# A helical minibinder for cytochrome c oxidase assembly factor 6

The target is cytochrome c oxidase assembly factor 6 from Saccharomycetales, a small mitochondrial protein. Its site combines a flexible-looking loop near the N-terminus with a long helix that is aromatic at one end and largely polar farther along.

Target sequence: MGLFSSEKAEQPDMVKRSSRKVCWEARDKFFACLDKHNIEDAVKNSKEATKNCGAEEKEFEKDCVKSWVEYFKQKRANDIEKERQLKILEERGAIKLDSTTSFK

The 86-residue starting binder lays its first helix along this site, with support from a second helix and an acidic tail.

Starting sequence: DEEEDEIKQIILEIIARIMIFLQRILRKIYEIKFIVLKLMEKNPENRDILKKLLRILNKIEKTIDEKYDFLQELANEIGDEDDDDQ

Predicted starting complex, target first:
């Protein structure tokens, strides 16, 4: 188990509320920077994200464990894409297809 | 207990990995739905079949969303956090 030994040494304690709060604040600052630069997918466009928002990205990566950093980036990109798909469905009359396709 | 906290941290990592996997599947579903919508626009003769495919994709998406919400609740229960966040 290399997983257990390496995680314990350097990672924030995500069980603690204060650690998660610091992580979420850093996440929000990084995402605000991405919004300012119109970067929707920080995973696929990681070079552009680092070039324009590298300082915020470093703080985000410091304050959050790697798995949660990856998760938050993917979720943001997917939420933006889901919103785009919803608009396309409305424009194309997808309401006729299925009224139960409403989103959370 | 130090051992219990270590187990909780491992469980949170597992939950995060599952949520990342579900997000990757959702991305593929969105891509396929876009292709189906484009095909419906250009192929009125096959619209009924394409509507059935879209309905299946919507059902799969809904199921993934439900499991995702459940995983979020589990993560909140394990953590020391009262705020509902992500």
């Amino acid at each position: 188990m290399g997983l257990f030994s390496s995680e314990k040494a350097e990672q924030p304690d995500m069980v603690k509320r204060s650690s998660r709060k610091v992580c979420w604040e850093a996440r929000d600052k990084f995402f605000a920077c991405l919004d300012k630069h119109n970067i929707e997918d920080a995973v696929k466009n990681s070079k552009e994200a680092t070039k324009n928002c590298g300082a915020e990205e470093k703080e985000f990566e410091k304050d959050c464990v790697k798995s949660w950093v990856e998760y938050f980036k993917q979720k943001r990109a997917n939420d933006i894409e889901k919103e785009r798909q919803l608009k396309i469905l409305e424009e194309r009359g997808a309401i006729k297809l299925d009224s139960t396709t409403s989103f959370k | 207990d130090e051992e219990e906290d270590e187990i909780k941290q491992i469980i949170l990592e597992i939950i995060a990995r599952i949520m990342i996997f579900l997000q990757r599947i959702l991305r593929k579903i969105y891509e396929i739905k876009f292709i189906v919508l484009k095909l419906m626009e250009k192929n009125p003769e096959n619209r009924d079949i394409l509507k059935k495919l879209l309905r299946i994709l919507n059902k799969i998406e809904k199921t993934i969303d439900e499991k995702y919400d459940f995983l979020q609740e589990l993560a909140n229960e394990i953590g020391d956090e009262d705020d509902d966040d992500q």

All structures and binding effects described here are predicted, not measured. Each variant is made from the best design so far, called the reference, and compared with it.

## The tail and the first helix

The first replacement is aspartate 83 to glutamate, in the binder's tail, where the aspartate grazes target Arg17. Following this change, predicted binding is essentially unaltered, and the starting design remains the reference. Glu83 makes no stable contact, so its extra reach seems to offer nothing.

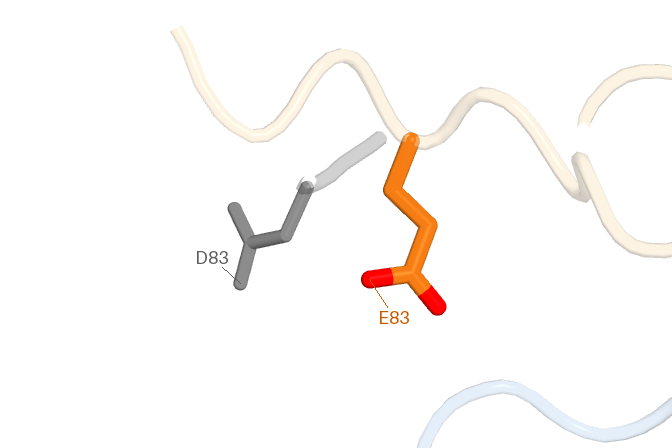
Aspartate 83 to glutamate, with the old binder overlaid on the new pose, the old side chain gray and the new one orange; target residues, blue in close-ups, are too distant to appear. Each close-up shows one of several predicted models, with close polar atoms joined by dashes; the text counts only contacts that most of the models share.

The next variant combines aspartate 5 to glutamate, arginine 24 to methionine and phenylalanine 34 to tyrosine, all in the first helix. The old residues respectively brush target Val15, form a salt bridge with target Glu70 and rest against target Ile88. The binder with these replacements is predicted to match the reference, and they are set aside. Glu5 packs against target Val15 but nears the negative Asp13, Met24 loses the bridge, and Tyr34 only skims target Gln85. Either the lost contacts matter little or gains offset them.

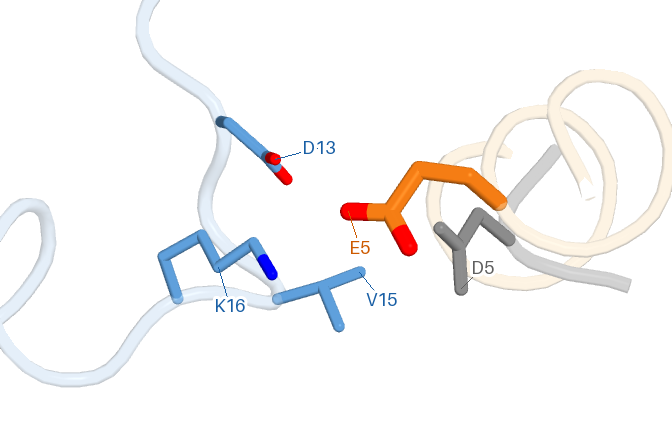
Aspartate 5 to glutamate, with target Asp13, Val15 and Lys16.

Tyrosine 30 to leucine alters a first-helix residue lying against target Asn78, Glu81, Lys82 and Gln85. For this variant, predicted binding improves greatly, and it becomes the reference. Leu30 still packs against the first three and keeps a backbone hydrogen bond with Gln85. Binder Leu26 now meets target Asn78, and binder Lys33 meets target Gln85. The smaller aliphatic side chain probably fits the carbon portions of these polar residues better, letting the helices settle together.

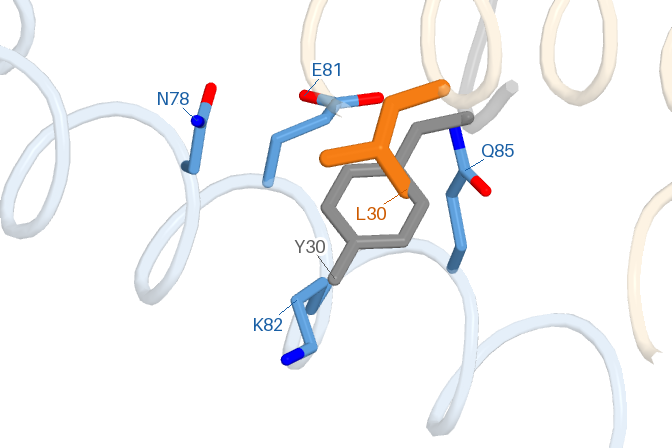
Tyrosine 30 to leucine, with target Asn78, Glu81, Lys82 and Gln85.

## The second helix and the two ends of the site

Leucine 54 to alanine and glutamate 61 to lysine, in the second helix, come with glutamate 81 to lysine in the tail. Leu54 lightly touches target Leu89, Glu61 lightly touches target Lys82, and binder Glu81 has no lasting partner. The combination is predicted to be strongly detrimental to binding and is dropped. The pose shifts, and binder Lys33 and Leu37 lose their packing with target Gln85. Ala54 and Lys81 make no stable contact, while Lys61 puts a positive charge beside target Lys82. Repulsion is a plausible cause, though no replacement is isolated.

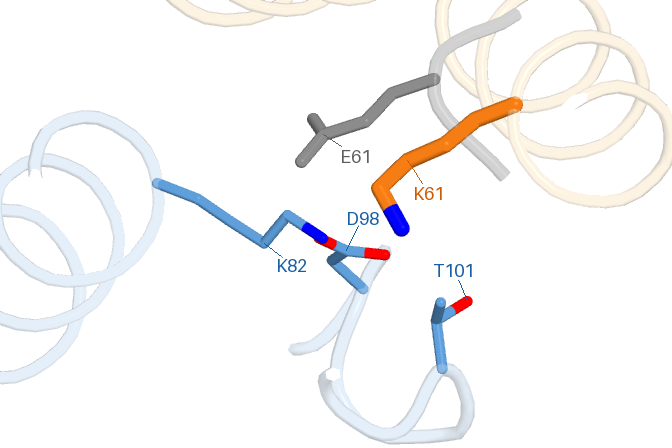
Glutamate 61 to lysine, with target Lys82, Asp98 and Thr101.

Glutamine 9 to tyrosine changes a residue early in the first helix that hydrogen-bonds to target Asp13 and leans on Val15. The model suggests that this leaves affinity about where it was, so the reference stands. Tyr9 hydrogen-bonds to target Gln11 instead, apparently an even trade despite new polar contacts elsewhere.

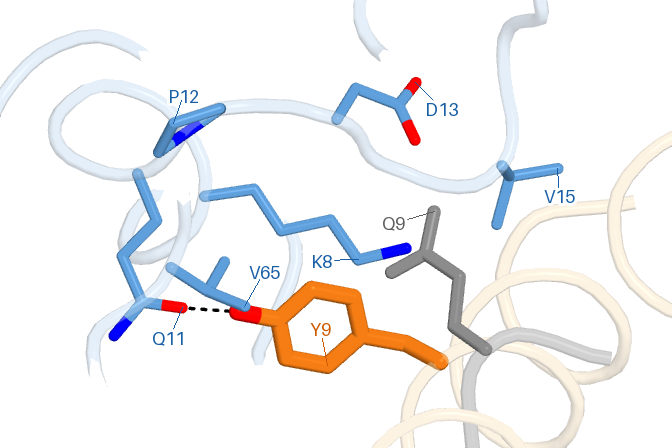
Glutamine 9 to tyrosine, with target residues including Gln11, Asp13 and Val15.

Another variant joins lysine 8 to tryptophan, leucine 30 to histidine and glutamate 81 to tryptophan. Binder Lys8 rests on target Val15, Leu30 sits among target Asn78, Glu81 and Lys82, and the binder's own Glu81 is unengaged. Where these replacements are made, computed affinity falls steeply, and none is kept. Trp8 only grazes Val15, and Trp81 finds no partner. His30 keeps the backbone hydrogen bond but packs against Lys82 alone, and the neighboring contacts of binder Leu26 and Lys33 disappear. A polar ring may undo the fit that leucine allows, although the tryptophans could share the blame.

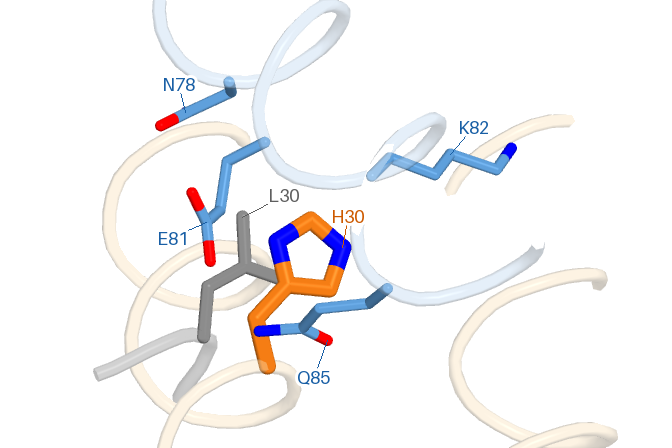
Leucine 30 to histidine, with target Asn78, Glu81, Lys82 and Gln85.

Leucine 12 to phenylalanine enlarges a first-helix residue touching target Met14 and Val15. Following this replacement, modelled binding is about the same, and leucine stays. Phe12 keeps both contacts and also reaches target Trp68, so there appears to be room for a ring but no reward for it.

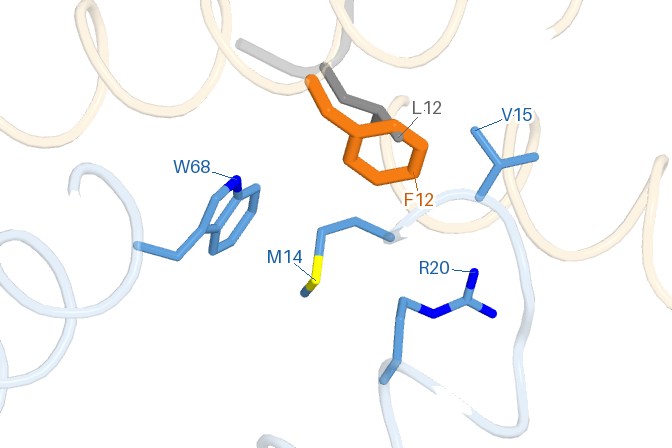
Leucine 12 to phenylalanine, with target Met14, Val15, Arg20 and Trp68.

## Acidic side chains around the site

Glutamate 31 to leucine replaces a first-helix residue that forms a salt bridge with target Lys44. The binder with Leu31 is expected to match the reference, which is retained. The leucine has no steady target contact, suggesting that the bridge contributes little, as is common for ion pairs exposed to water.

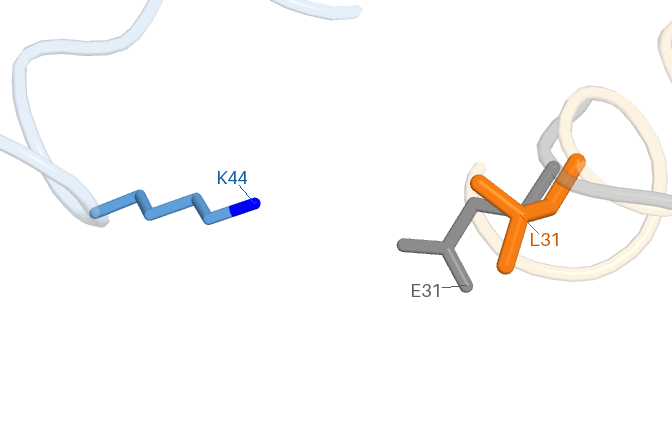
Glutamate 31 to leucine, with target Lys44.

Glutamate 81 to threonine changes only the binder's tail, at a residue with no stable contact in the reference. For this variant, predicted binding persists roughly unchanged, and glutamate stays. Thr81 is likewise unengaged. Loss of this negative charge alone therefore seems unlikely to explain the two earlier setbacks involving this position.

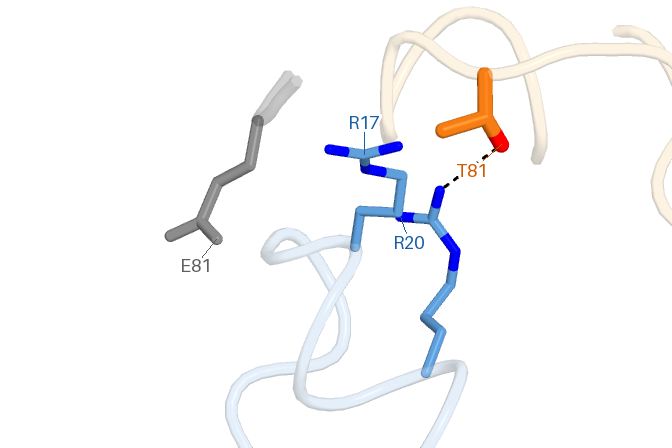
Glutamate 81 to threonine, with the old binder overlaid on the new pose, near target Arg17 and Arg20.

## The aromatic patch and the neighboring loop

Methionine 19 to leucine alters a first-helix residue lying against target Trp68 and Tyr71. The replacement is predicted to be beneficial for binding and joins Leu30 in the reference. Leu19 touches the same rings, and binder Asn76 gains a backbone hydrogen bond with target Arg17. The local contacts do not explain the gain, but the branched, less flexible leucine may cost less to hold in place.

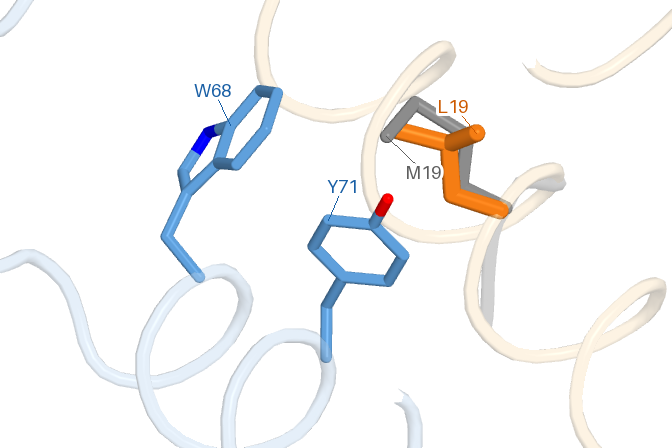
Methionine 19 to leucine, with target Trp68 and Tyr71.

One helical turn away, alanine 16 to glycine changes a residue nestled against target Ser67 and Trp68. The model suggests that this leaves affinity far lower than before, so alanine stays. Gly16 scarcely reaches Trp68, and binder Leu19 loses its contact with that ring too. The alanine methyl group probably completes the packing here, and glycine may also loosen the helix.

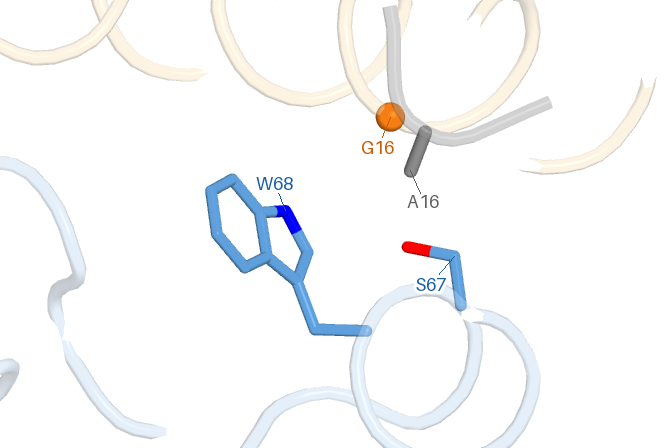
Alanine 16 to glycine, with target Ser67 and Trp68.

Aspartate 5 to histidine, glutamine 9 to methionine and tyrosine 68 to methionine are made together. Asp5 brushes target Val15, and Gln9 contacts target Asp13 and Val15. Tyr68, in the binder's second helix, hydrogen-bonds to target Tyr71 and packs against it and Lys75. Where these replacements are made, predicted affinity climbs, and all three enter the reference.

His5 takes over the hydrogen bond to Asp13, both His5 and Met9 lie against Val15, and Met68 has no stable target contact. Binder Asn76 and Gly79 gain hydrogen bonds with target Arg20 as others nearby are lost. Removing a negative charge near Asp13 while covering Val15 may help, but the credit cannot be divided among the replacements.

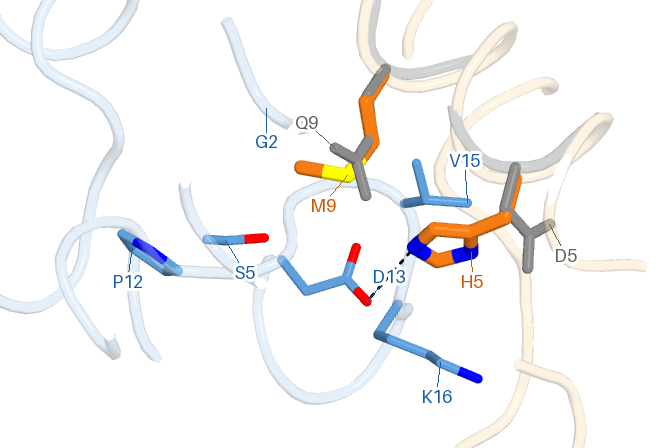
Glutamine 9 to methionine and aspartate 5 to histidine, with target residues including Pro12, Asp13, Val15 and Lys16.

## The target's basic residues

Glutamate 61 to glutamine neutralizes a second-helix residue that now packs against target Lys82. Following this replacement, predicted binding is essentially unaltered, and the reference stands. Gln61 touches the lysine only lightly, so a negative charge seems dispensable here.

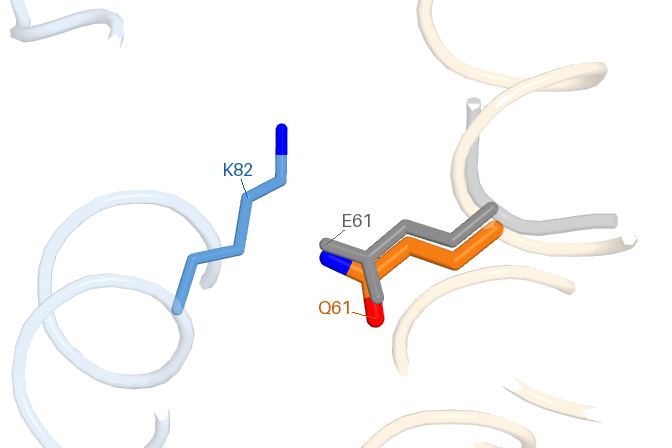
Glutamate 61 to glutamine, with target Lys82.

Glycine 79 to alanine affects the start of the tail, where the glycine shares a backbone hydrogen bond with target Arg20. The binder with Ala79 is predicted to match the reference and is not carried forward. The alanine packs against target Val15 and Arg20, while binder Asp80 loses its salt bridge with target Arg17. These effects may cancel.

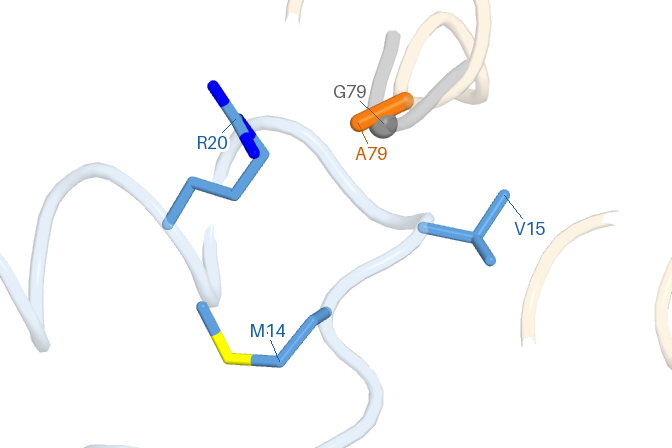
Glycine 79 to alanine, with target Met14, Val15 and Arg20.

Glutamate 41 to aspartate shortens the residue at the far end of the first helix that pairs with target Arg92. For this variant, computed binding holds about level, and glutamate stays. The aspartate preserves the salt bridge, probably because the flexible arginine accommodates either length.

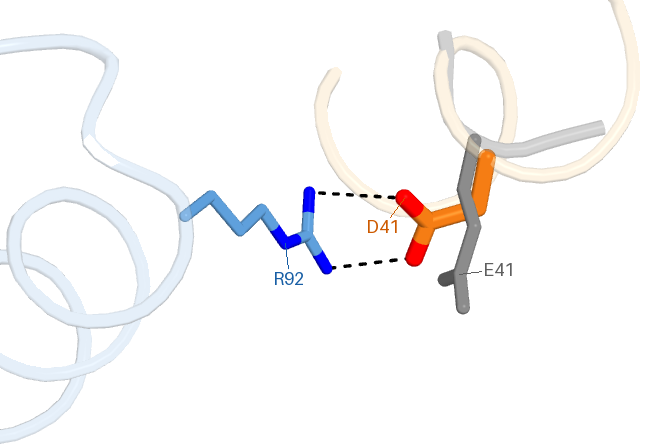
Glutamate 41 to aspartate, with target Arg92.

Lysine 51 to aspartate reverses a second-helix charge that has no steady partner on the target. The replacement is predicted to be neutral for binding and is not adopted. Asp51 also makes no lasting contact, consistent with a position outside the interface.

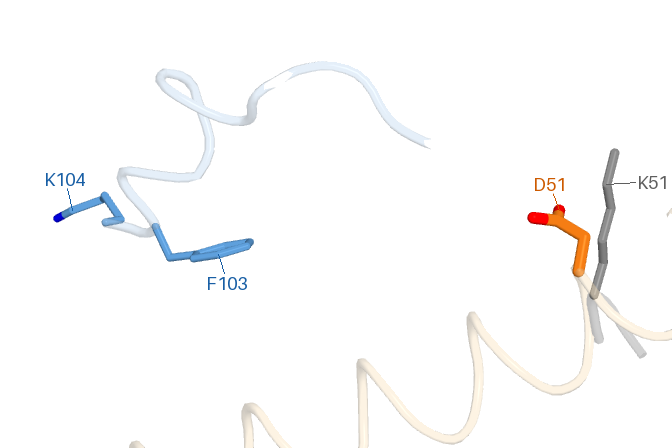
Lysine 51 to aspartate, with target Phe103 and Lys104.

## The interface as a whole

The best design carries His5, Met9, Leu19, Leu30 and Met68. It is predicted to bind far better than the starting design, and its interface is modelled with confidence.

Final sequence: DEEEHEIKMIILEIIARILIFLQRILRKILEIKFIVLKLMEKNPENRDILKKLLRILNKIEKTIDEKMDFLQELANEIGDEDDDDQ

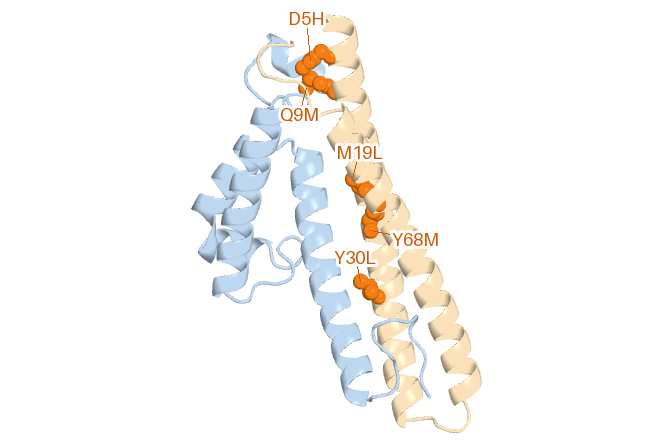
The final complex, with the target pale blue, the binder pale orange and side chains that differ from the start as orange spheres.

The predictions favor a first helix with compact aliphatic side chains at its central contacts: Ala16 against target Ser67 and Trp68, Leu19 against target Trp68 and Tyr71, and Leu30 among target Asn78, Glu81 and Lys82. Binder Ile20, Gln23 and Arg27 also line this face, though none is tested by replacement.

Toward the target's loop, binder position 12 accepts leucine or phenylalanine, and His5 and Met9 are favored as a set with Met68. In the final model the acidic tail, now including binder Glu81, engages target Val15 through Ser18, but its contacts vary between models and no tail replacement alone moves the outcome. Individual salt bridges at the margins appear to offer little leverage.

The predictions argue against glycine at binder position 16 and a return to tyrosine at 30. With less certainty, because the evidence comes from combined replacements, they also discourage histidine at 30 and a positive charge at 61, beside target Lys82.